A tryptophan, set in a loop beside strands bearing leucine, isoleucine and phenylalanine, marked the site on the minor capsid protein where a 63-residue helical minibinder was modelled.

The target's sequence: MIQDYFVNECKAAYPELEWSVDYYEGAGNKGVVYLEQGDPPENYDVGWRYPYYMFFIRSEDFYRAEQIAYSIFERFNKRLKERFTTTDGQVYDIIFIEASSDVNRLGVREGCMEYTVNFKATLQKIQ

The binder's starting sequence: SRRREARRIVRANFPEPEFAEFAVDFILDTLEHSGDEPLPPAARERRILEIARPLRRIWLALQ

Predicted structure:
């Protein structure tokens, strides 16, 4: 899954959050990367895909939650042409990653401050 | 060369010469990895332009 491209880096950068893909369970300091509805292909012969990814993070440390959300925005916005191999051996070129909105603060829920950060990716499957 | 061909086609179809310099390597990579059979010259030119259009959007976002 392409979400692993994001999660693998976030586990190293923000180890105080428990990172997962597509959902989370339980209380506490969490980070999740969701695949969301993307844009349709712009041309039929090129094989590019345009998925959207939403980061959701929450932390009991409100200051740290803000730092992480903006750090995620700065870290991934405007990345060009990186190759990624999924755990099942699928190879992708991540041609471009761009923020699709500003950082969203959702507010306090169950003792944590919650944020989302949203990206559009441009992908080409290699094999 | 394939690189010179791609640059020529992009320069002829998009107004900014610096965009062609940005786009050529992406176009060549995309063609190599798309798995397509060798294409006739007109079909190859069309394919280059189909790749270039979304690349121009990316390039403009980087400006």
């Amino acid at each position: 899954m392409i979400q692993d491209y994001f999660v693998n880096e976030c586990k190293a950068a923000y180890p105080e959050l428990e990172w997962s893909v597509d959902y989370y369970e339980g209380a506490g300091n969490k980070g999740v990367v969701y695949l969301e509805q993307g844009d349709p292909p712009e041309n039929y012969d090129v094989g590019w895909r345009y998925p959207y990814y939403m980061f959701f993070i929450r932390s009991e440390d409100f200051y740290r939650a803000e730092q992480i959300a903006y750090s995620i925005f700065e870290r991934f916005n405007k990345r060009l042409k990186e190759r990624f191999t999924t755990t099942d051996g699928q190879v992708y070129d991540i041609i471009f990653i761009e923020a699709s909105s500003d950082v969203n603060r959702l507010g306090v829920r169950e003792g944590c401050m919650e944020y989302t950060v949203n990206f559009k990716a441009t992908l080409q499957k290699i094999q | 060369s394939r690189r010179r061909e791609a640059r020529r086609i992009v320069r002829a179809n998009f107004p900014e010469p610096e965009f062609a310099e940005f786009a050529v390597d992406f176009i060549l990579d995309t063609l190599e990895h798309s798995g397509d059979e060798p294409l006739p010259p007109a079909a190859r030119e069309r394919r280059i332009l189909e790749i270039a259009r979304p690349l121009r959007r990316i390039w403009l976002a980087l400006q």

The binder's second and third helices faced this tryptophan, Trp48, and the neighbouring strands. All structures and outcomes were computed, and none was measured by experiment. A script chose the substitutions, building each variant on the best design so far, the incumbent.

The first variant, Ile58→Ala + Leu62→Ile, altered the third helix, where Ile58 had rested on the target's Phe96, and Leu62 on its Leu80 and Phe96. With these substitutions in the binder, predicted affinity fell sharply. No reliable binding geometry emerged. Shortening one side chain and shifting the branch point of the other probably spoiled their joint fit around Phe96.

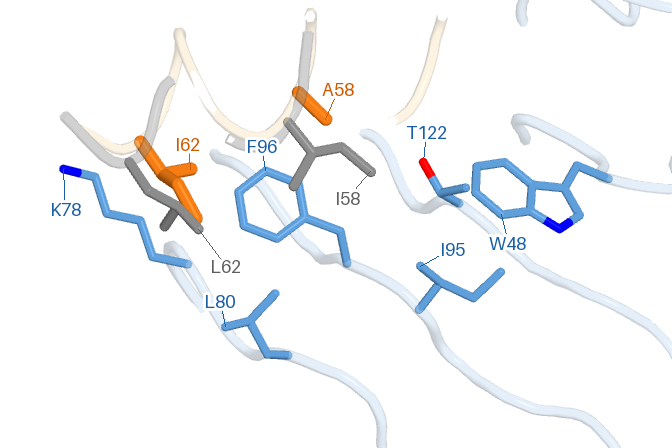
Leu62→Ile and Ile58→Ala are overlaid on the earlier pose near target Leu80 and Phe96, with old side chains gray, new ones orange and target residues blue. These views use one predicted model apiece and draw its polar contacts as dashes; a bond that most other predictions lack is treated as absent in the text.

Asp29→Tyr + Leu62→Glu changed the same leucine along with a second-helix aspartate, which had formed a salt bridge with target Lys81 while lying near the like charge of target Asp93. Engineered into the incumbent, the pair greatly loosened modelled binding. The binder could not be placed with certainty. A carboxylate would be expected to suit the nonpolar patch poorly, although the missing salt bridge may also have mattered.

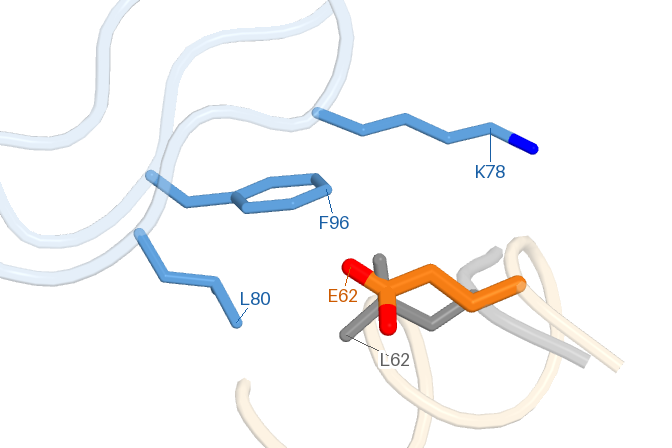
Leu62→Glu is shown beside target Lys78, Leu80 and Phe96.

Arg47→Glu + Ile51→Ser + Leu62→Ala ran along the third helix. Arg47 had paired with target Asp45 and touched Val46, Ile51 had covered target Val46 and Trp48, and Leu62 had met the strands. Owing to these substitutions, the predicted complex weakened severely. Its arrangement was unresolved, but both charge repulsion at Asp45 and the loss of hydrophobic surface were plausible causes.

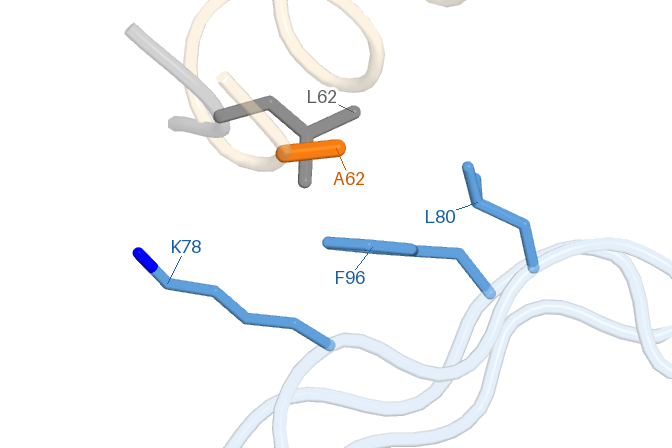
Leu62→Ala appears with Lys78, Leu80 and Phe96 of the target.

Phe26→Leu + Asp29→Gln + Leu62→Lys replaced a second-helix ring that had lain against target Leu80, Lys81 and Ile95, together with the bridging aspartate and the leucine over Phe96. When they were introduced into the incumbent, computed binding declined steeply. No dependable pose was found. Every replacement of Leu62 so far had accompanied a large loss, suggesting a need for leucine, though none had been made alone.

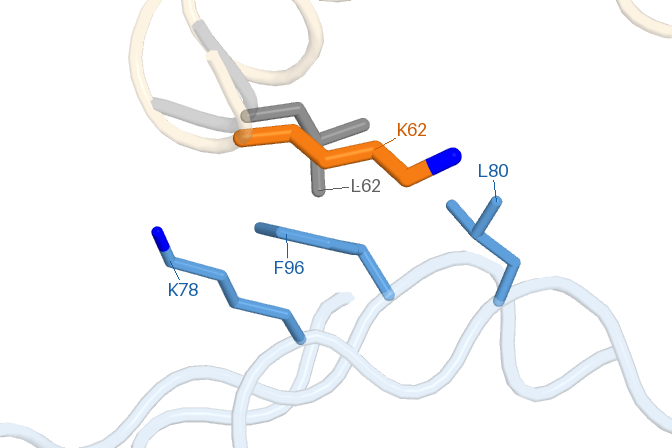
Target Lys78, Leu80 and Phe96 are drawn around Leu62→Lys.

In Arg46→Glu + Leu55→Met + Ile58→Val, all on the third helix, the arginine had lacked a lasting partner, whereas Leu55 had touched target Trp48 and Ile58 target Phe96. The variant was predicted to bind less tightly than the incumbent. Its contacts could not be assigned. Valine may have fallen short of Phe96, or flexible methionine may have settled less well on the indole.

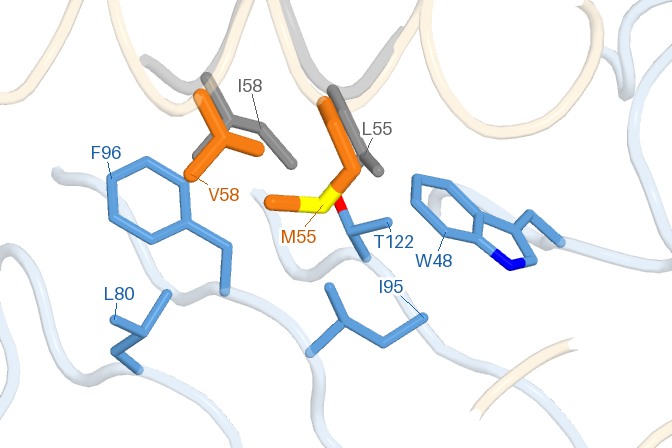
Ile58→Val and Leu55→Met are shown with target Trp48, Ile95 and Phe96.

Pro54→Phe + Arg57→Pro affected a proline that had sat on target Trp48 and an arginine near the like-charged target Lys120. The model indicated impaired binding. It offered no trustworthy structure of the complex. Any relief of repulsion was perhaps outweighed by a bulky ring beside the tryptophan, or by a proline interrupting the third helix at a new point.

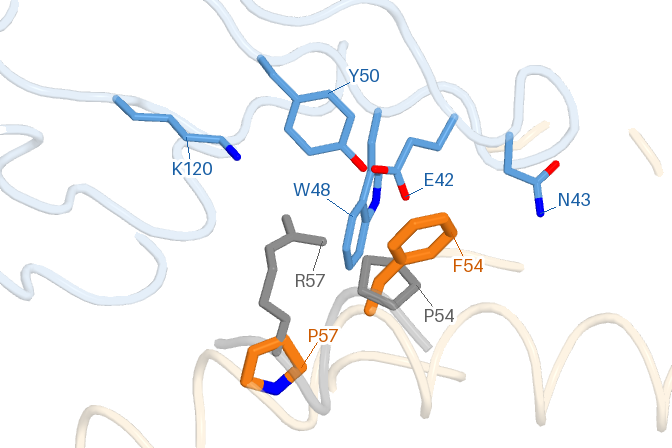
Pro54→Phe and Arg57→Pro appear near target Glu42, Trp48 and Lys120.

Leu55→Ala + Arg57→Met again removed the binder's charge near target Lys120, this time while trimming the leucine on target Trp48. With both in place, predicted affinity fell. The docking was uncertain. Since methionine is comfortable in a helix, the simpler inference was that alanine left too little side chain against the indole.

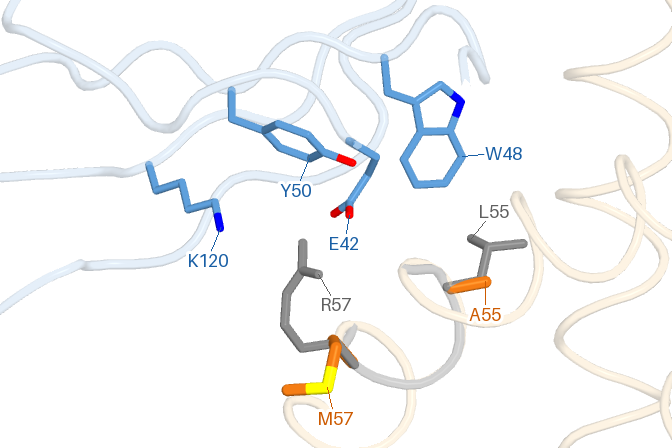
Arg57→Met and Leu55→Ala are drawn with target Glu42, Trp48 and Lys120.

His33→Ile + Ser34→Asn lay on the second helix, where the histidine had leaned on target Ile126 and the serine had only grazed target Gln124. Built into the incumbent, the pair tightened predicted binding and was carried forward. Ile33 contacted both Gln124 and Ile126, and Asn34 hydrogen-bonded to the backbone of target Val46. Elsewhere, binder Arg47 gained a hydrogen bond to the target's Asp45 backbone and Pro54 reached its Glu42, while binder Asp29 drew clear of Asp93 and Thr30 lost its packing against Trp48. Better nonpolar fit and a longer polar reach may both have helped.

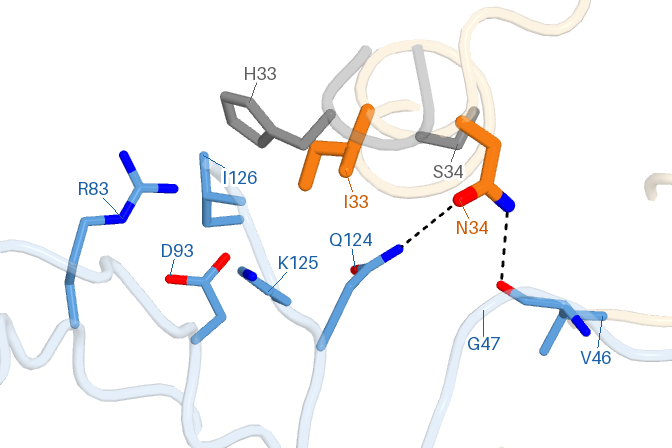
His33→Ile and Ser34→Asn are shown with target Val46, Gln124 and Ile126.

Glu50→Gly + Ala61→Arg changed third-helix residues that, in the new incumbent, touched target Tyr44 and Phe96 respectively. As a result, the modelled complex weakened. Arg61 formed a salt bridge with target Glu98, but Gly50 scarcely reached the target's loop, and the recently gained contacts of binder Arg47 and Pro54 disappeared. The ion pair apparently could not repay a helix-destabilizing glycine or the departure from Phe96.

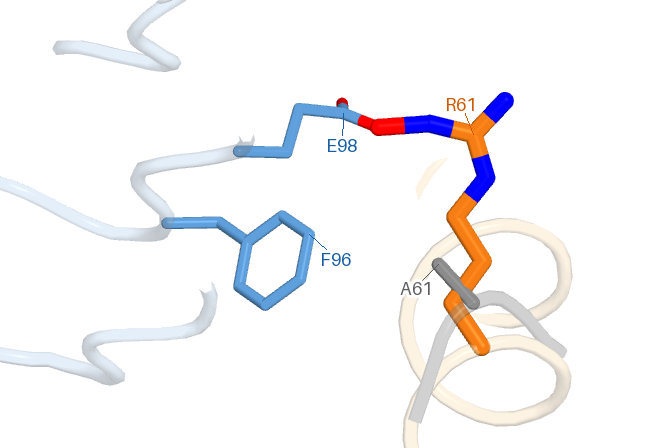
Ala61→Arg appears beside target Phe96 and Glu98.

Ile33→Tyr + Glu37→Gly exchanged the isoleucine on target Gln124 and Ile126 and a binder loop residue with no persistent contact. On their introduction, computed binding declined. Tyr33 kept both neighbours and added a hydrogen bond to target Arg83, while Gly37 remained unengaged, so the contacts did not explain the loss.

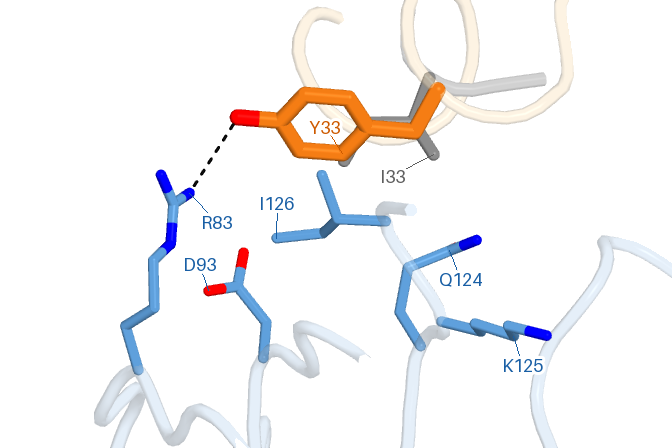
Ile33→Tyr is drawn among target Arg83, Gln124 and Ile126.

Glu50→Asp + Ile51→Val shortened two side chains that had met target Tyr44 and Val46 respectively. This variant was predicted to bind about as tightly as the incumbent, which was retained. Val51 still touched Val46, while Asp50 left Tyr44; binder Ile58 gained contact with target Trp48 as Arg47 lost its contact with Val46. A smaller aliphatic group at position 51 seemed tolerable, and the Tyr44 contact dispensable.

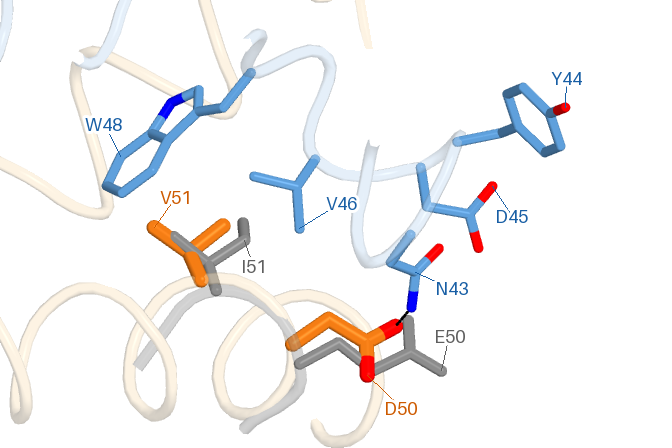
Glu50→Asp and Ile51→Val are shown with target Tyr44, Val46 and Trp48.

In Glu50→Val + Pro54→Asn + Ala61→Trp, the glutamate had touched target Tyr44, the proline Glu42 and Trp48, and the alanine Phe96. With these three in the binder, predicted affinity dropped sharply. Yet Val50 met target Glu42 and Val46, Asn54 hydrogen-bonded to Glu42, and Trp61 lay against target Lys78 and Phe96, with a backbone hydrogen bond to the lysine. These contacts gave no clear explanation, though accommodating so large a ring may have carried a cost.

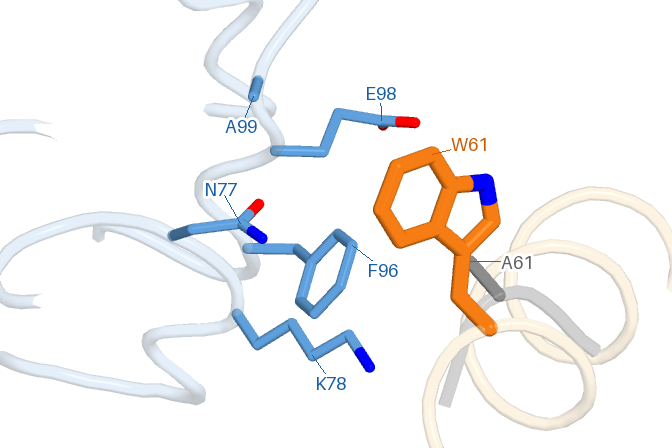
Ala61→Trp appears with target Lys78, Phe96 and Glu98.

Glu50→Gln + Pro54→Ala + Leu55→Val revisited the stretch of binder facing target Tyr44, Glu42 and Trp48. Owing to these substitutions, the computed complex strengthened, and the variant became the incumbent. Each new residue kept its predecessor's partners, while target Trp48 gained a hydrogen bond from binder Thr30 and contact with Ile58. Smaller side chains and a more regular helix may have seated the indole better, and glutamine removed a charge beside an acidic loop, but the contributions could not be separated.

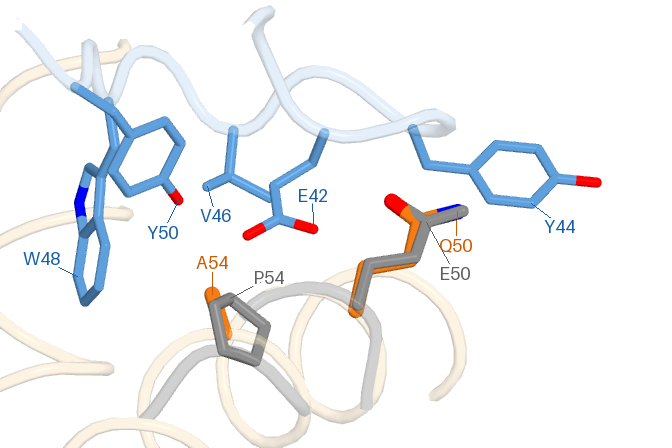
Pro54→Ala and Glu50→Gln are drawn with target Glu42, Tyr44 and Trp48.

Ile33→Asp + Leu62→Arg placed charges at two nonpolar positions, one against target Gln124 and Ile126, the other against target Lys78, Leu80 and Phe96. Engineered into the incumbent, they loosened predicted binding. Asp33 formed a salt bridge with target Arg83 and a main-chain hydrogen bond with Gln127, but approached the like-charged Asp93. Arg62 kept Leu80 and Phe96 and lost Lys78. Stripping water from these charges probably cost more than the new bonds returned.

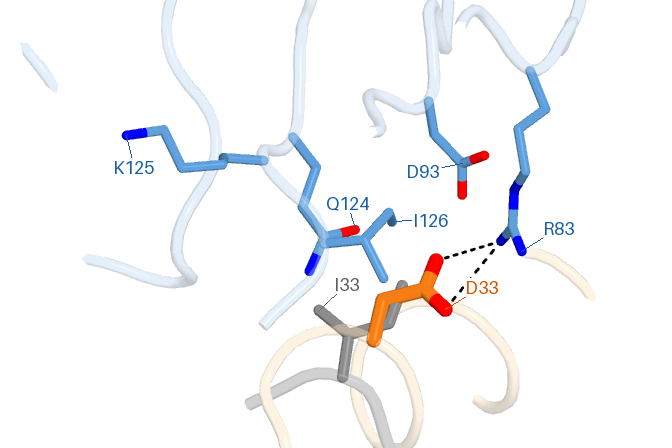
Ile33→Asp is shown near target Arg83, Asp93 and Ile126.

Phe22→Arg + Thr30→Val + Arg57→His replaced a second-helix ring on target Leu80, the threonine bonded to target Trp48, and an arginine by then paired with target Glu42. The variant was predicted to bind far less tightly than the incumbent. No convincing placement was obtained. Each substitution removed chemistry suited to its partner, whether a ring, a hydroxyl or a dependable positive charge, so any could have been responsible.

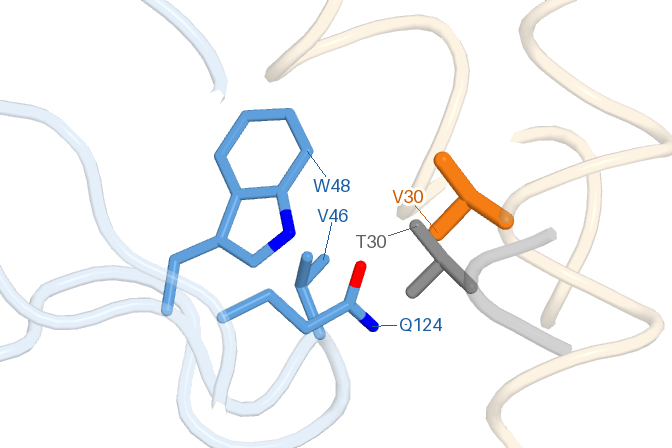
Thr30→Val appears beside target Val46, Trp48 and Gln124.

Ile51→Asp + Ile58→Met altered the isoleucine on target Val46 and the one spanning target Trp48 and Phe96. The calculation returned severely impaired binding. The binder's position remained ambiguous. A carboxylate facing valine in an acidic loop was a likely liability, and methionine may have fitted the two rings less well.

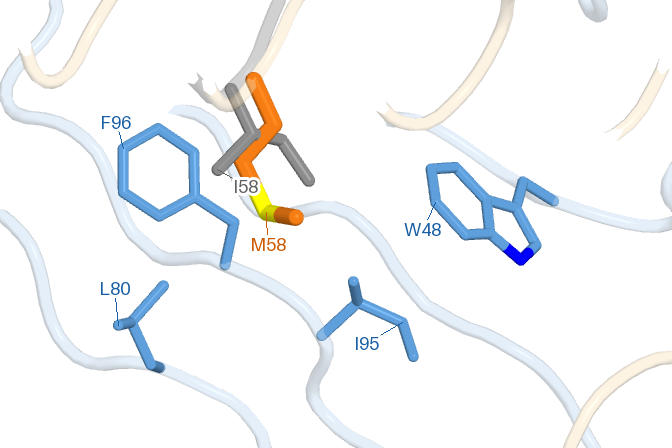
Ile58→Met is drawn with target Trp48, Leu80, Ile95 and Phe96.

In Phe26→Ile + Ile51→Asn, the outgoing ring had rested on target Lys81 and Ile95, and the outgoing isoleucine on target Val46. With this pair in the binder, predicted affinity fell. Ile26 touched target Trp48 instead, and although Asn51 stayed on Val46, binder Arg47 lost its bond to the Asp45 backbone and Ala54 its contact with Glu42. Reduced cover of the strands and a polar amide against valine were both plausible penalties.

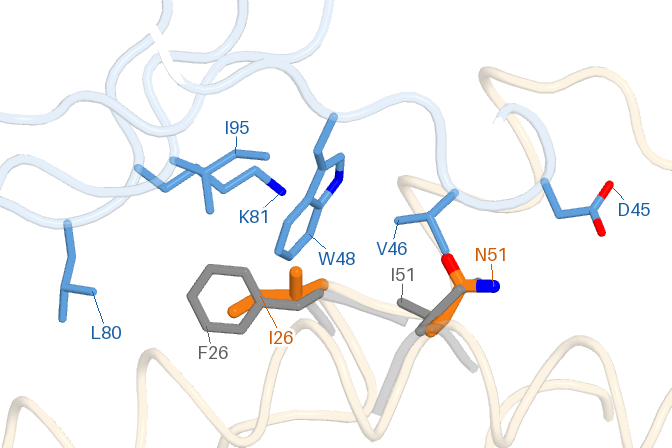
Phe26→Ile and Ile51→Asn are shown with target Val46, Trp48, Lys81 and Ile95.

Phe14→Tyr + Ala61→Val involved a binder loop residue without a stable target contact and the alanine on target Phe96. Built into the incumbent, the pair tightened modelled binding and was kept. Tyr14 likewise found no lasting partner, and Val61 remained on Phe96. Valine may have covered that ring more fully without the bulk of tryptophan or the charge of arginine, though an indirect effect of Tyr14 could not be excluded.

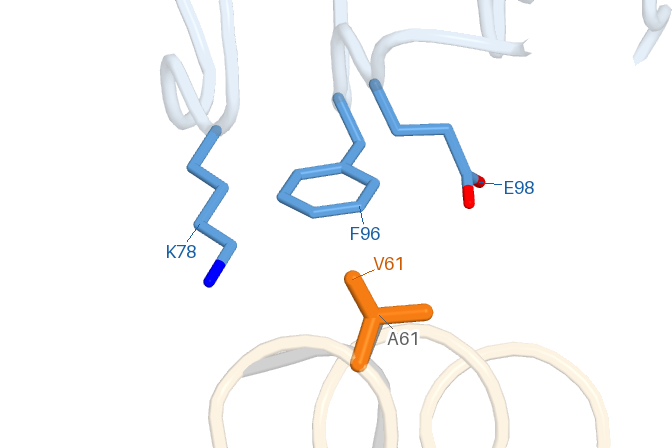
Ala61→Val appears with target Lys78, Phe96 and Glu98.

This variant was the best overall, predicted to bind far better than the starting design. It carried Phe14→Tyr + His33→Ile + Ser34→Asn + Glu50→Gln + Pro54→Ala + Leu55→Val + Ala61→Val, and its interface was modelled with confidence.

Its sequence: SRRREARRIVRANYPEPEFAEFAVDFILDTLEINGDEPLPPAARERRILQIARAVRRIWLVLQ

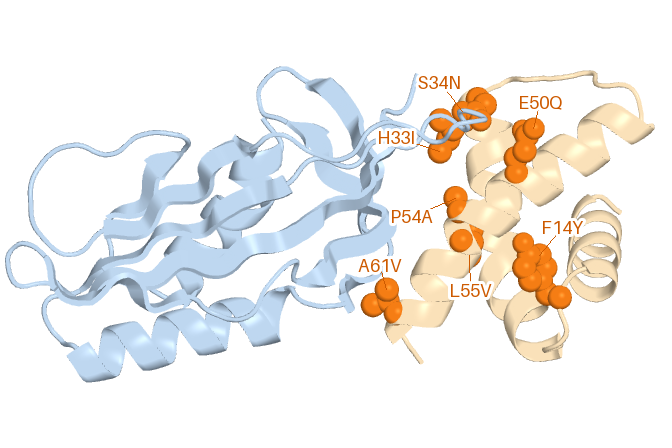
The whole final complex is shown with the target pale blue, the binder pale orange and the side chains that differ from the start as orange spheres.

The predictions favored a closely fitted nonpolar face, although substitutions always came in groups and the preferences of single positions remained inferences. On the binder's third helix, this meant isoleucine or valine at 51 against target Val46, compact Ala54 and Val55 against Trp48, Ile58 between Trp48 and Phe96, and Val61 and Leu62 over Phe96, the leucine also reaching Lys78 and Leu80. On the second helix, Phe22, Phe26 and Ile33 covered the target's Leu80, Ile95 and Ile126 respectively.

Around that face, the favored design matched polar groups to specific partners: binder Asp29 and Arg57 to target Lys81 and Glu42, Thr30 to Trp48, Asn34 to Gln124 and the Val46 backbone, and Arg47 to the Asp45 backbone, with neutral Gln50 beside the target's acidic loop. The predictions disfavored variants with charged or polar residues at binder positions 51 and 62, replacements for Ile58, or large side chains at 54 and 61, and a new salt bridge or hydrogen bond was no assurance of tighter predicted binding.